The target is a peptidoglycan-associated protein from unclassified Acidobacteriota.

Target sequence: MSPEVGTVSPEGSTKVSPSDSTTYVITATGPGGSADASARVTLSAPPPPPAPEAPKPSLEEIFAREVRDAYFDYDRAEIRADAREALGKTADFLKNYPQVKVTVEGHCDERGSTEYNLALGDRRASAAKQYLVTLGVSADRLGTVSFGKEKPFCNEHAEPCWQQNRRGHFVMAR

Starting nanobody, numbered sequentially along the chain: QVQLQESGGGLVQPGGSLRLSCAASGTLLEYYPLGWYRQAPGKERELVASINPGGITSYAESVEGRFTISRDNVKNTLYLQMNSLKPEDTAMYYCRDIRGRSWGQGTQVTVSS

Co-folded model of the target and the binder:
Amino acid sequence: MSPEVGTVSPEGSTKVSPSDSTTYVITATGPGGSADASARVTLSAPPPPPAPEAPKPSLEEIFAREVRDAYFDYDRAEIRADAREALGKTADFLKNYPQVKVTVEGHCDERGSTEYNLALGDRRASAAKQYLVTLGVSADRLGTVSFGKEKPFCNEHAEPCWQQNRRGHFVMAR
Amino acid sequence: QVQLQESGGGLVQPGGSLRLSCAASGTLLEYYPLGWYRQAPGKERELVASINPGGITSYAESVEGRFTISRDNVKNTLYLQMNSLKPEDTAMYYCRDIRGRSWGQGTQVTVSS
Repeated sequence: MSPEVGTVSPEGSTKVSPSDSTTYVITATGPGGSADASARVTLSAPPPPPAPEAPKPSLEEIFAREVRDAYFDYDRAEIRADAREALGKTADFLKNYPQVKVTVEGHCDERGSTEYNLALGDRRASAAKQYLVTLGVSADRLGTVSFGKEKPFCNEHAEPCWQQNRRGHFVMAR
Repeated sequence: QVQLQESGGGLVQPGGSLRLSCAASGTLLEYYPLGWYRQAPGKERELVASINPGGITSYAESVEGRFTISRDNVKNTLYLQMNSLKPEDTAMYYCRDIRGRSWGQGTQVTVSS
């Protein structure tokens, strides 16, 4: 079911005569179809050119899609349910790419002393690493480092930013 | 590089609802931490809601319980559902990658009796 408002107003373009043939987009509710094209259907004599080959993603692009941050509650280093799901996907990636090693960076929001947050970041990175080990990732593929609050993801002084800073972040090690 | 376009604002009575939309081209929103910001007349711009690539949402205290941020990865669109609107929610609303530097045109929300 479409989430809420089919107000989705036909976001796309306003012209209803897209270049593809076919049906009108129905915007009343679901993002149902999309529209198309008009113009010319007579060009079937030669076979259509092959579809452009989809860009092949680099390892870095695959990493960015598959390996997501693990987030933490204020002043905690316990692995939340959502972080377990993210770490599960990270473990799957690491099993699919066995030569990859990663460093887990522990990060904190701005509240508290620099020294306190360095230690909290260490605990967060270690907790994420340990969870990956329980999922079968070899510990020698997993480094840890804490940045405490010293490398903030964002700087606003509000919870929508603080949550984004409370994270375990993964980078490929060399 | 990334182009974001806000829409869905309007005039509404107190207690009403609006849903804002933020359409993106040039990138896939699911890879970025995104936020809704607002700027009321005479005030500084403030971050009111965020969502990260893993779907983790967070809200400023002034809007928690009334606003819901969400993302549709198929449509590559970010939303802000605003319920129980109050006159103090009147502002220009912007969506953005939280670490980005550019602002779009925004969409005006006006809550007045």

Every structure and every statement about binding here comes from computational prediction, not measurement.

The first design, I56→E, is predicted to diminish binding. In the starting template, I56 of CDR2 rests against the target's Y71. Glutamate gives up that contact and brings a negative charge close to the target's D82, so repulsion probably compounds the lost packing. Hydrogen bonds from binder Y37 and S50 to target E156 and Q164, respectively, also disappear. I56 stays.

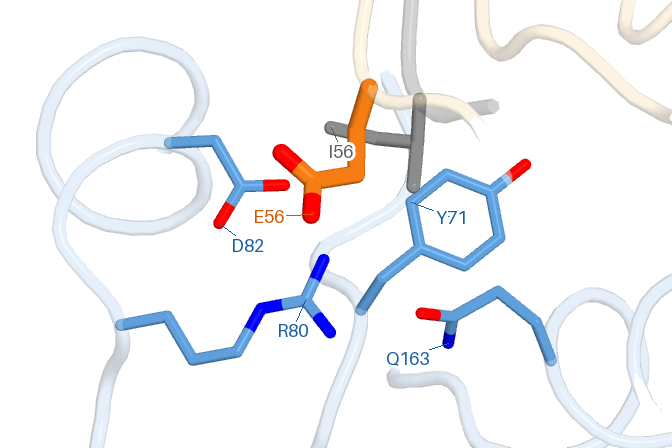
I56→E near target Y71 and D82, with the old side chain in gray, the new one in orange and target residues in blue. These views use one predicted model apiece and draw its polar contacts as dashes; a bond that most other predictions lack is treated as absent in the text.

R99→F, in CDR3, is expected to reduce affinity sharply. The template's arginine lies against F153 in a target loop. Pairing aromatic rings might seem reasonable, but this design yields no reliable binding pose. A rigid ring may be unable to mimic arginine's flexible chain and charged tip.

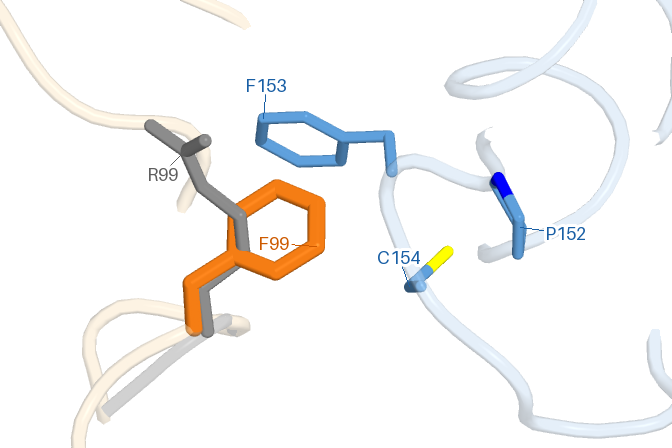
R99→F, overlaid on the template's pose, with target P152, F153 and C154.

Next door, I98→L is predicted to be helpful. Isoleucine touches the target's C154, while leucine keeps that contact and also reaches target Q164. Moving the branch farther from the backbone seems to give a better fit with the same hydrophobic character, although binder S58 slips off target P160. This design becomes the template.

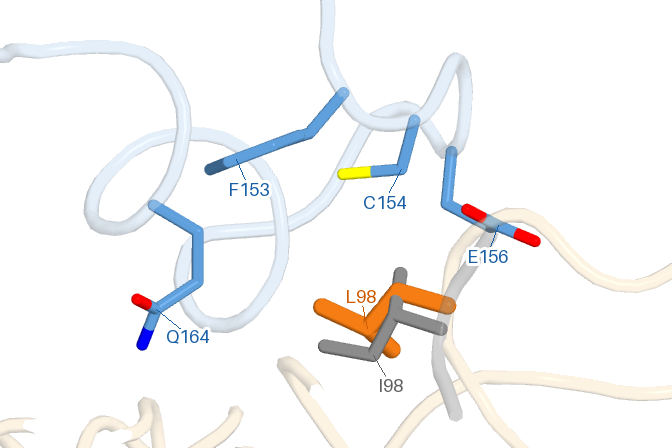
I98→L with target F153, C154 and Q164.

L28→S, in CDR1, is predicted to be harmless, with no clear gain either. Neither side chain makes a lasting contact with the target, which probably explains the indifference. Binder Y31 picks up a contact with target R65, but the template remains as it was.

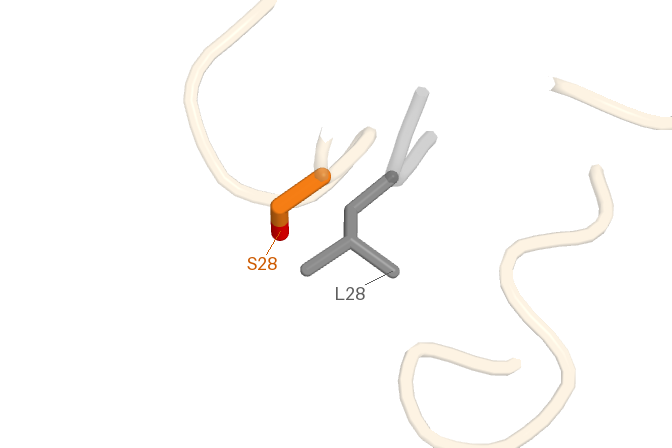
L28→S, with no target residue near enough to be drawn.

With N52→Q, binding is predicted to diminish greatly. N52 of CDR2 both packs against and hydrogen-bonds to the target's Y71 and Q164. Glutamine offers the same amide on a chain one carbon longer, yet no dependable pose emerges. The amide's exact reach appears to matter, and N52 is kept.

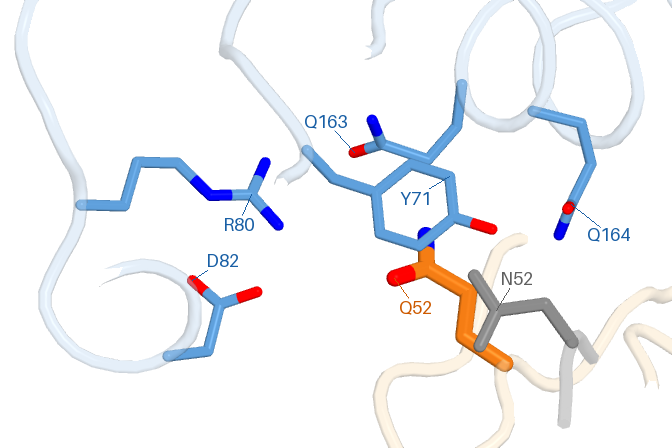
N52→Q with target Y71, Q163 and Q164.

S50→N is expected to hurt badly. This CDR2 serine nestles against the target's helical P160, forming hydrogen bonds with its backbone and with target Q164. With asparagine, the nanobody cannot be placed with confidence. An amide is polar too, but may not reproduce the geometry of the small hydroxyl.

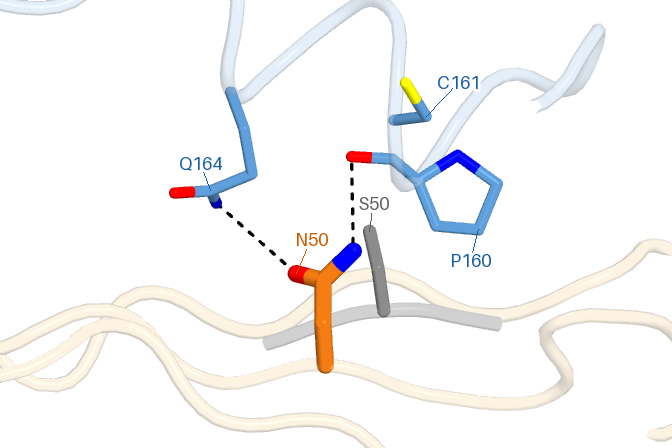
S50→N with target P160, C161 and Q164.

Removing a side chain with R99→G is predicted to be harmful. Where arginine lies against the target's F153, glycine only grazes it, and a restored contact between binder S58 and target P160 does not compensate. Together with the phenylalanine design, this suggests that arginine itself suits the site.

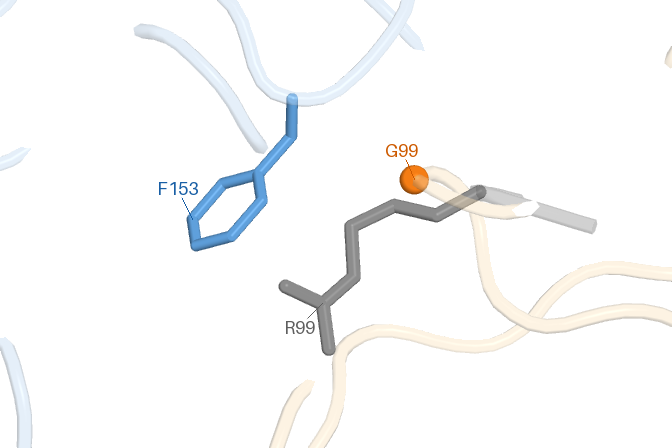
R99→G beside target F153.

A large drop in affinity is expected from S58→I. In the template, S58 of CDR2 hydrogen-bonds to the backbone of target E159 and touches Q163 in the same helical stretch. Isoleucine adds bulk and has no hydroxyl, either of which could explain why the design has no credible pose.

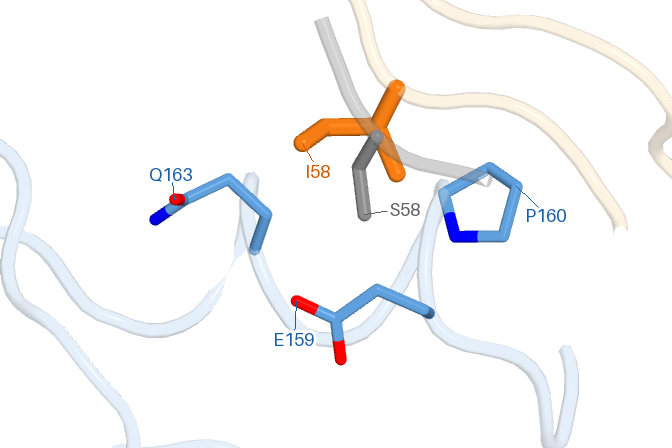
S58→I with target E159, P160 and Q163.

Y59→G + L98→D is predicted to be very harmful. Y59 of CDR2 only brushes the target's E159 and P160, whereas L98 packs against target C154 and Q164. The design lacks a trustworthy pose. Glycine could loosen the binder's backbone, and aspartate puts a charge where a hydrophobic group sat, but their effects cannot be separated.

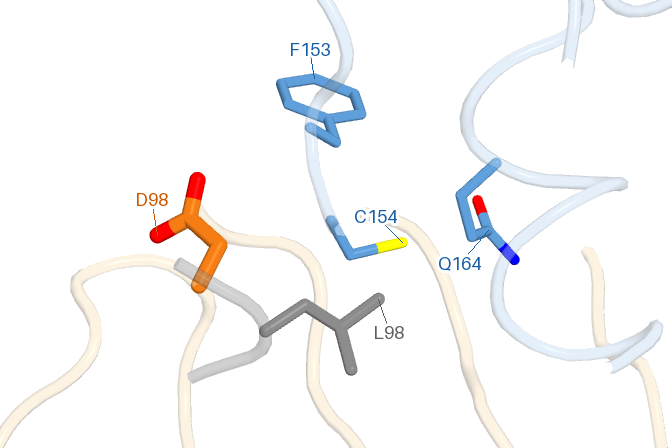
L98→D, overlaid on the template's pose, with target F153, C154 and Q164.

L28→S + I51→K is predicted to boost binding. I51 of CDR2 hardly touches the target's Q164, and neither new residue holds a steady target contact. The binder even loses packing from N52, A60 and L98, so the contacts do not explain the gain. Since L28→S alone was neutral, lysine or the combination is the likelier cause. Both substitutions enter the template.

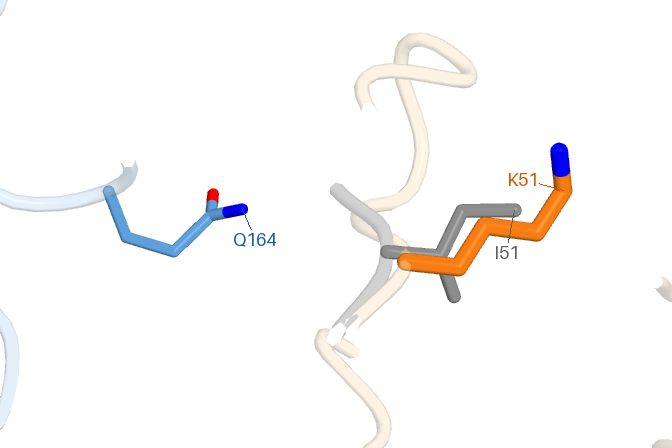
I51→K near target Q164.

S50→M + I56→T is expected to reduce affinity. Methionine spreads across the target's F153, C154, P160, C161 and Q164 but forfeits serine's hydrogen bonds. Threonine stays on target Y71 and gains a backbone hydrogen bond to Q164, while losing isoleucine's contacts with D82 and Q163. Binder R99 also leaves target F153. The new contacts apparently do not repay these losses, though neither substitution can be singled out.

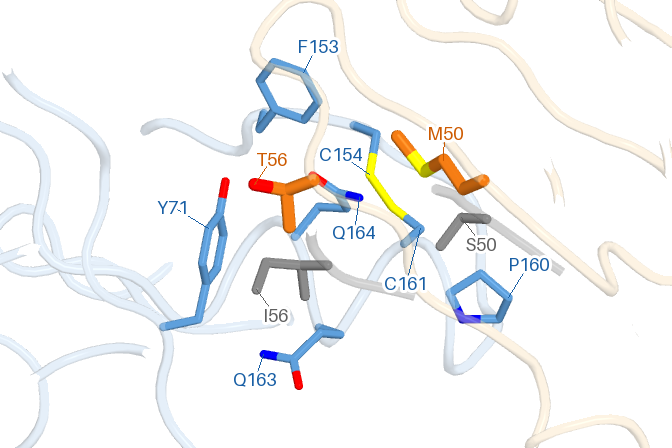
S50→M + I56→T with target Y71, F153, P160 and Q164.

The conservative substitution S50→T is predicted to diminish binding severely. Threonine preserves the hydrogen bonds to the target's P160 backbone and Q164, and adds packing on Q164. These contacts do not account for the result. Whatever the cause, no replacement tried at position 50 matches serine, which stays.

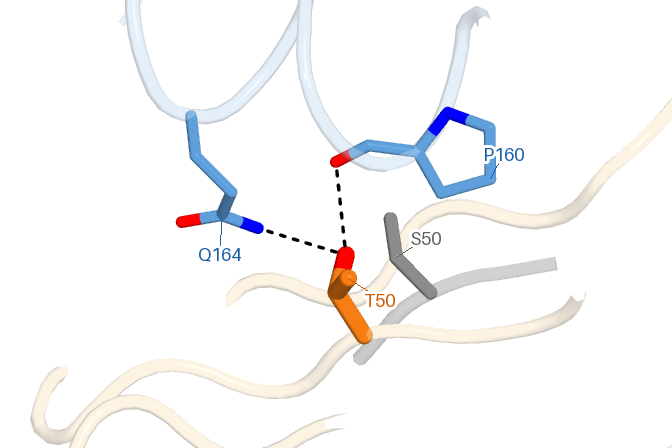
S50→T with target P160 and Q164.

In CDR1, P33→V is expected to enhance affinity. Proline touches the target's F153, while valine bridges F153 and Q164. Binder N52 and L98 regain their packing on target Y71 and C154, respectively, and R99 now hydrogen-bonds to the F153 backbone. A compact hydrophobic residue without proline's backbone constraint may let the neighboring loops settle. This design is the new template.

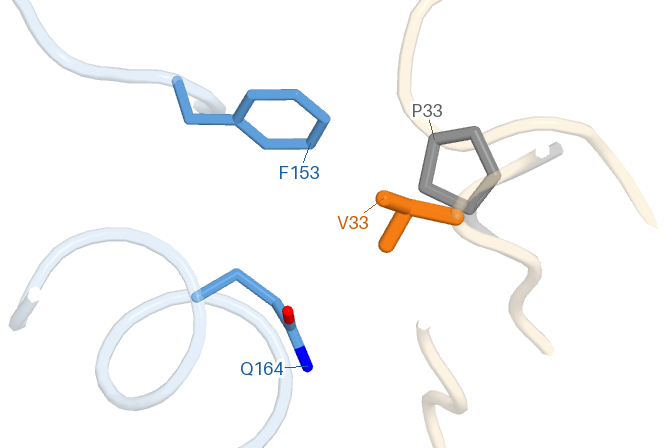
P33→V with target F153 and Q164.

L98→P is predicted to be strongly harmful. Leucine's contact with the target's C154 gives way to a proline contact with F153, and binder R99 loses its hydrogen bond to the F153 backbone. Proline probably reaches less far and distorts CDR3, so leucine remains.

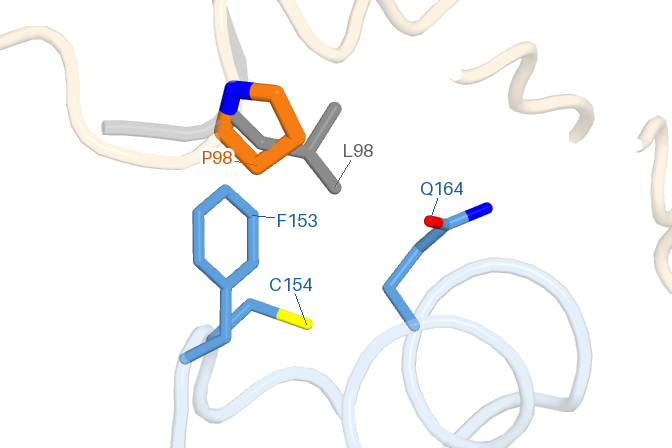
L98→P with target F153, C154 and Q164.

V33→Q is expected to hurt considerably. Glutamine still touches the target's F153 but drops valine's contact with Q164, and the hydrogen bond from binder R99 to the F153 backbone again vanishes. A long polar side chain seems a poor match for a spot that accommodates compact, nonpolar valine or proline.

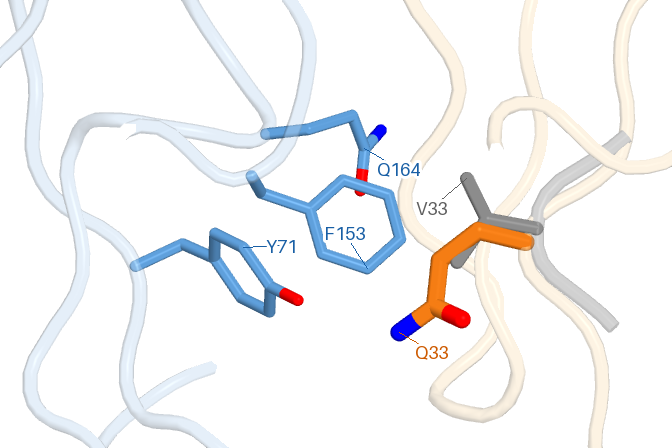
V33→Q with target Y71, F153 and Q164.

For V33→S + S58→W, affinity is expected to fall steeply, and no convincing pose is found. Serine offers less nonpolar surface than valine to the target's F153 and Q164. Tryptophan puts a large ring system in place of the hydroxyl that bonds to the target's E159 backbone. Either could be responsible.

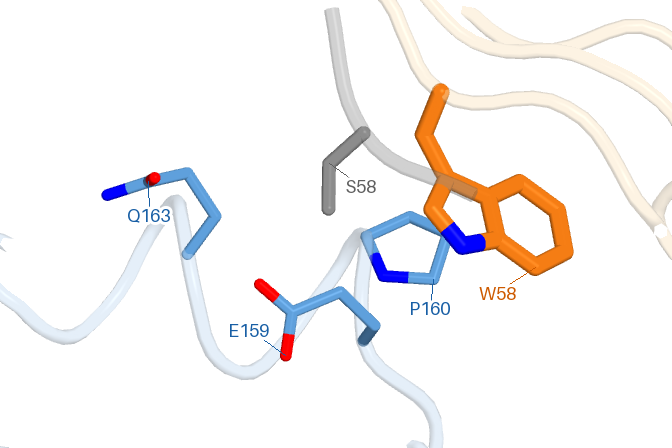
S58→W with target E159, P160 and Q163.

P53→Q + I56→Y, both in CDR2, is predicted to diminish binding markedly. Glutamine retains proline's backbone hydrogen bond to target R68 and adds packing there. Tyrosine hydrogen-bonds to target R80 and keeps touching D82 and Q163, but leaves Y71. Meanwhile, binder N52 loses its hydrogen bonds to target Y71 and Q164. The pair may gain peripheral contacts at the cost of central ones, and neither substitution is kept.

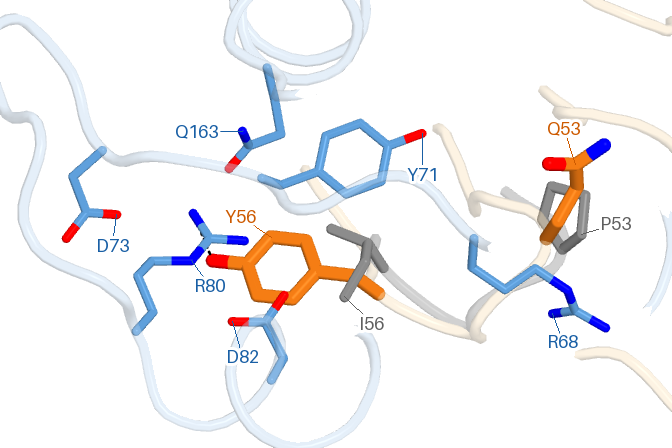
P53→Q + I56→Y with target R68, Y71, R80 and D82.

S58→Y is expected to hurt greatly. Serine bonds to the target's E159 backbone and sits against P160 and Q163. Tyrosine also has a hydroxyl, but carries it much farther out, and the design finds no reliable pose. As with isoleucine and the tryptophan-containing design, a bulky side chain probably crowds the target helix.

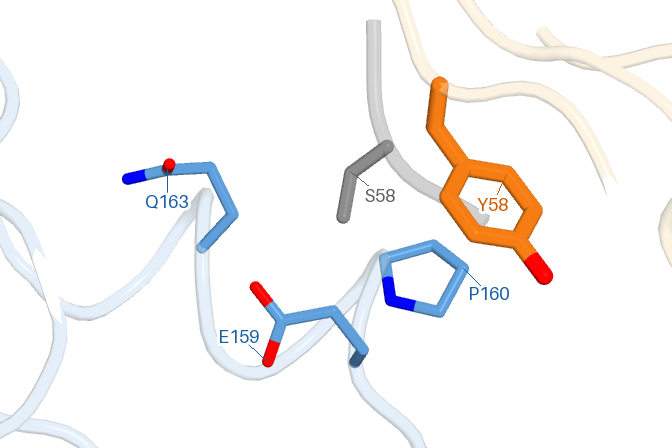
S58→Y with target E159, P160 and Q163.

The best design overall carries L28→S + P33→V + I51→K + I98→L. It has a confidently modelled interface and is predicted to bind far better than the starting nanobody.

Final sequence: QVQLQESGGGLVQPGGSLRLSCAASGTSLEYYVLGWYRQAPGKERELVASKNPGGITSYAESVEGRFTISRDNVKNTLYLQMNSLKPEDTAMYYCRDLRGRSWGQGTQVTVSS

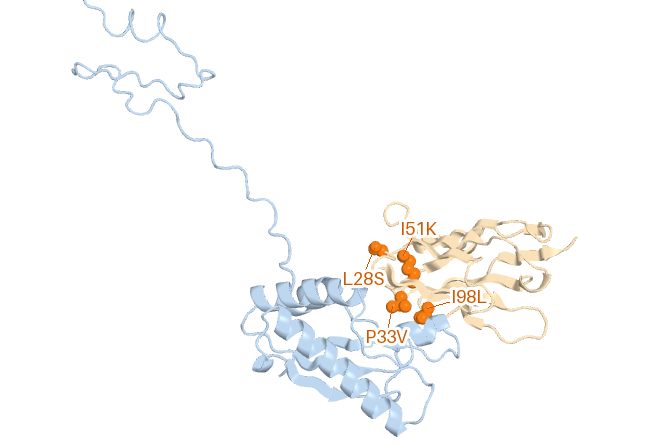
The final complex, with the target in pale blue, the binder in pale orange and side chains that differ from the start as orange spheres.

Against this target, the predictions favor short polar side chains along the helical stretch from E159 to Q164. Binder S50 bonds to the P160 backbone and Q164, S58 to the E159 backbone, and N52 links Q164 with Y71. Around them, modest hydrophobic residues are preferred: V33 on target F153 and Q164, L98 on C154, and I56 on Y71. Arginine is favored at binder position 99, where it packs on target F153 and bonds to its backbone.

The framework also contributes in the model, although these positions were not varied. Binder Y37 hydrogen-bonds to target E156, while L47 and A60 cover P160. R96 of CDR3 adds a salt bridge to E156, and the backbone of binder P53 holds target R68. S28 and K51 are favored as a pair, with no evident direct contact.

The predictions argue against enlarging binder positions 50, 52 or 58, even conservatively, and against a negative charge at 56 near target D82. They also disfavor glutamine at 33, proline at 98, and glycine or phenylalanine at 99. Extra contacts alone are a poor guide, particularly when they displace the hydrogen bonds around target Q164.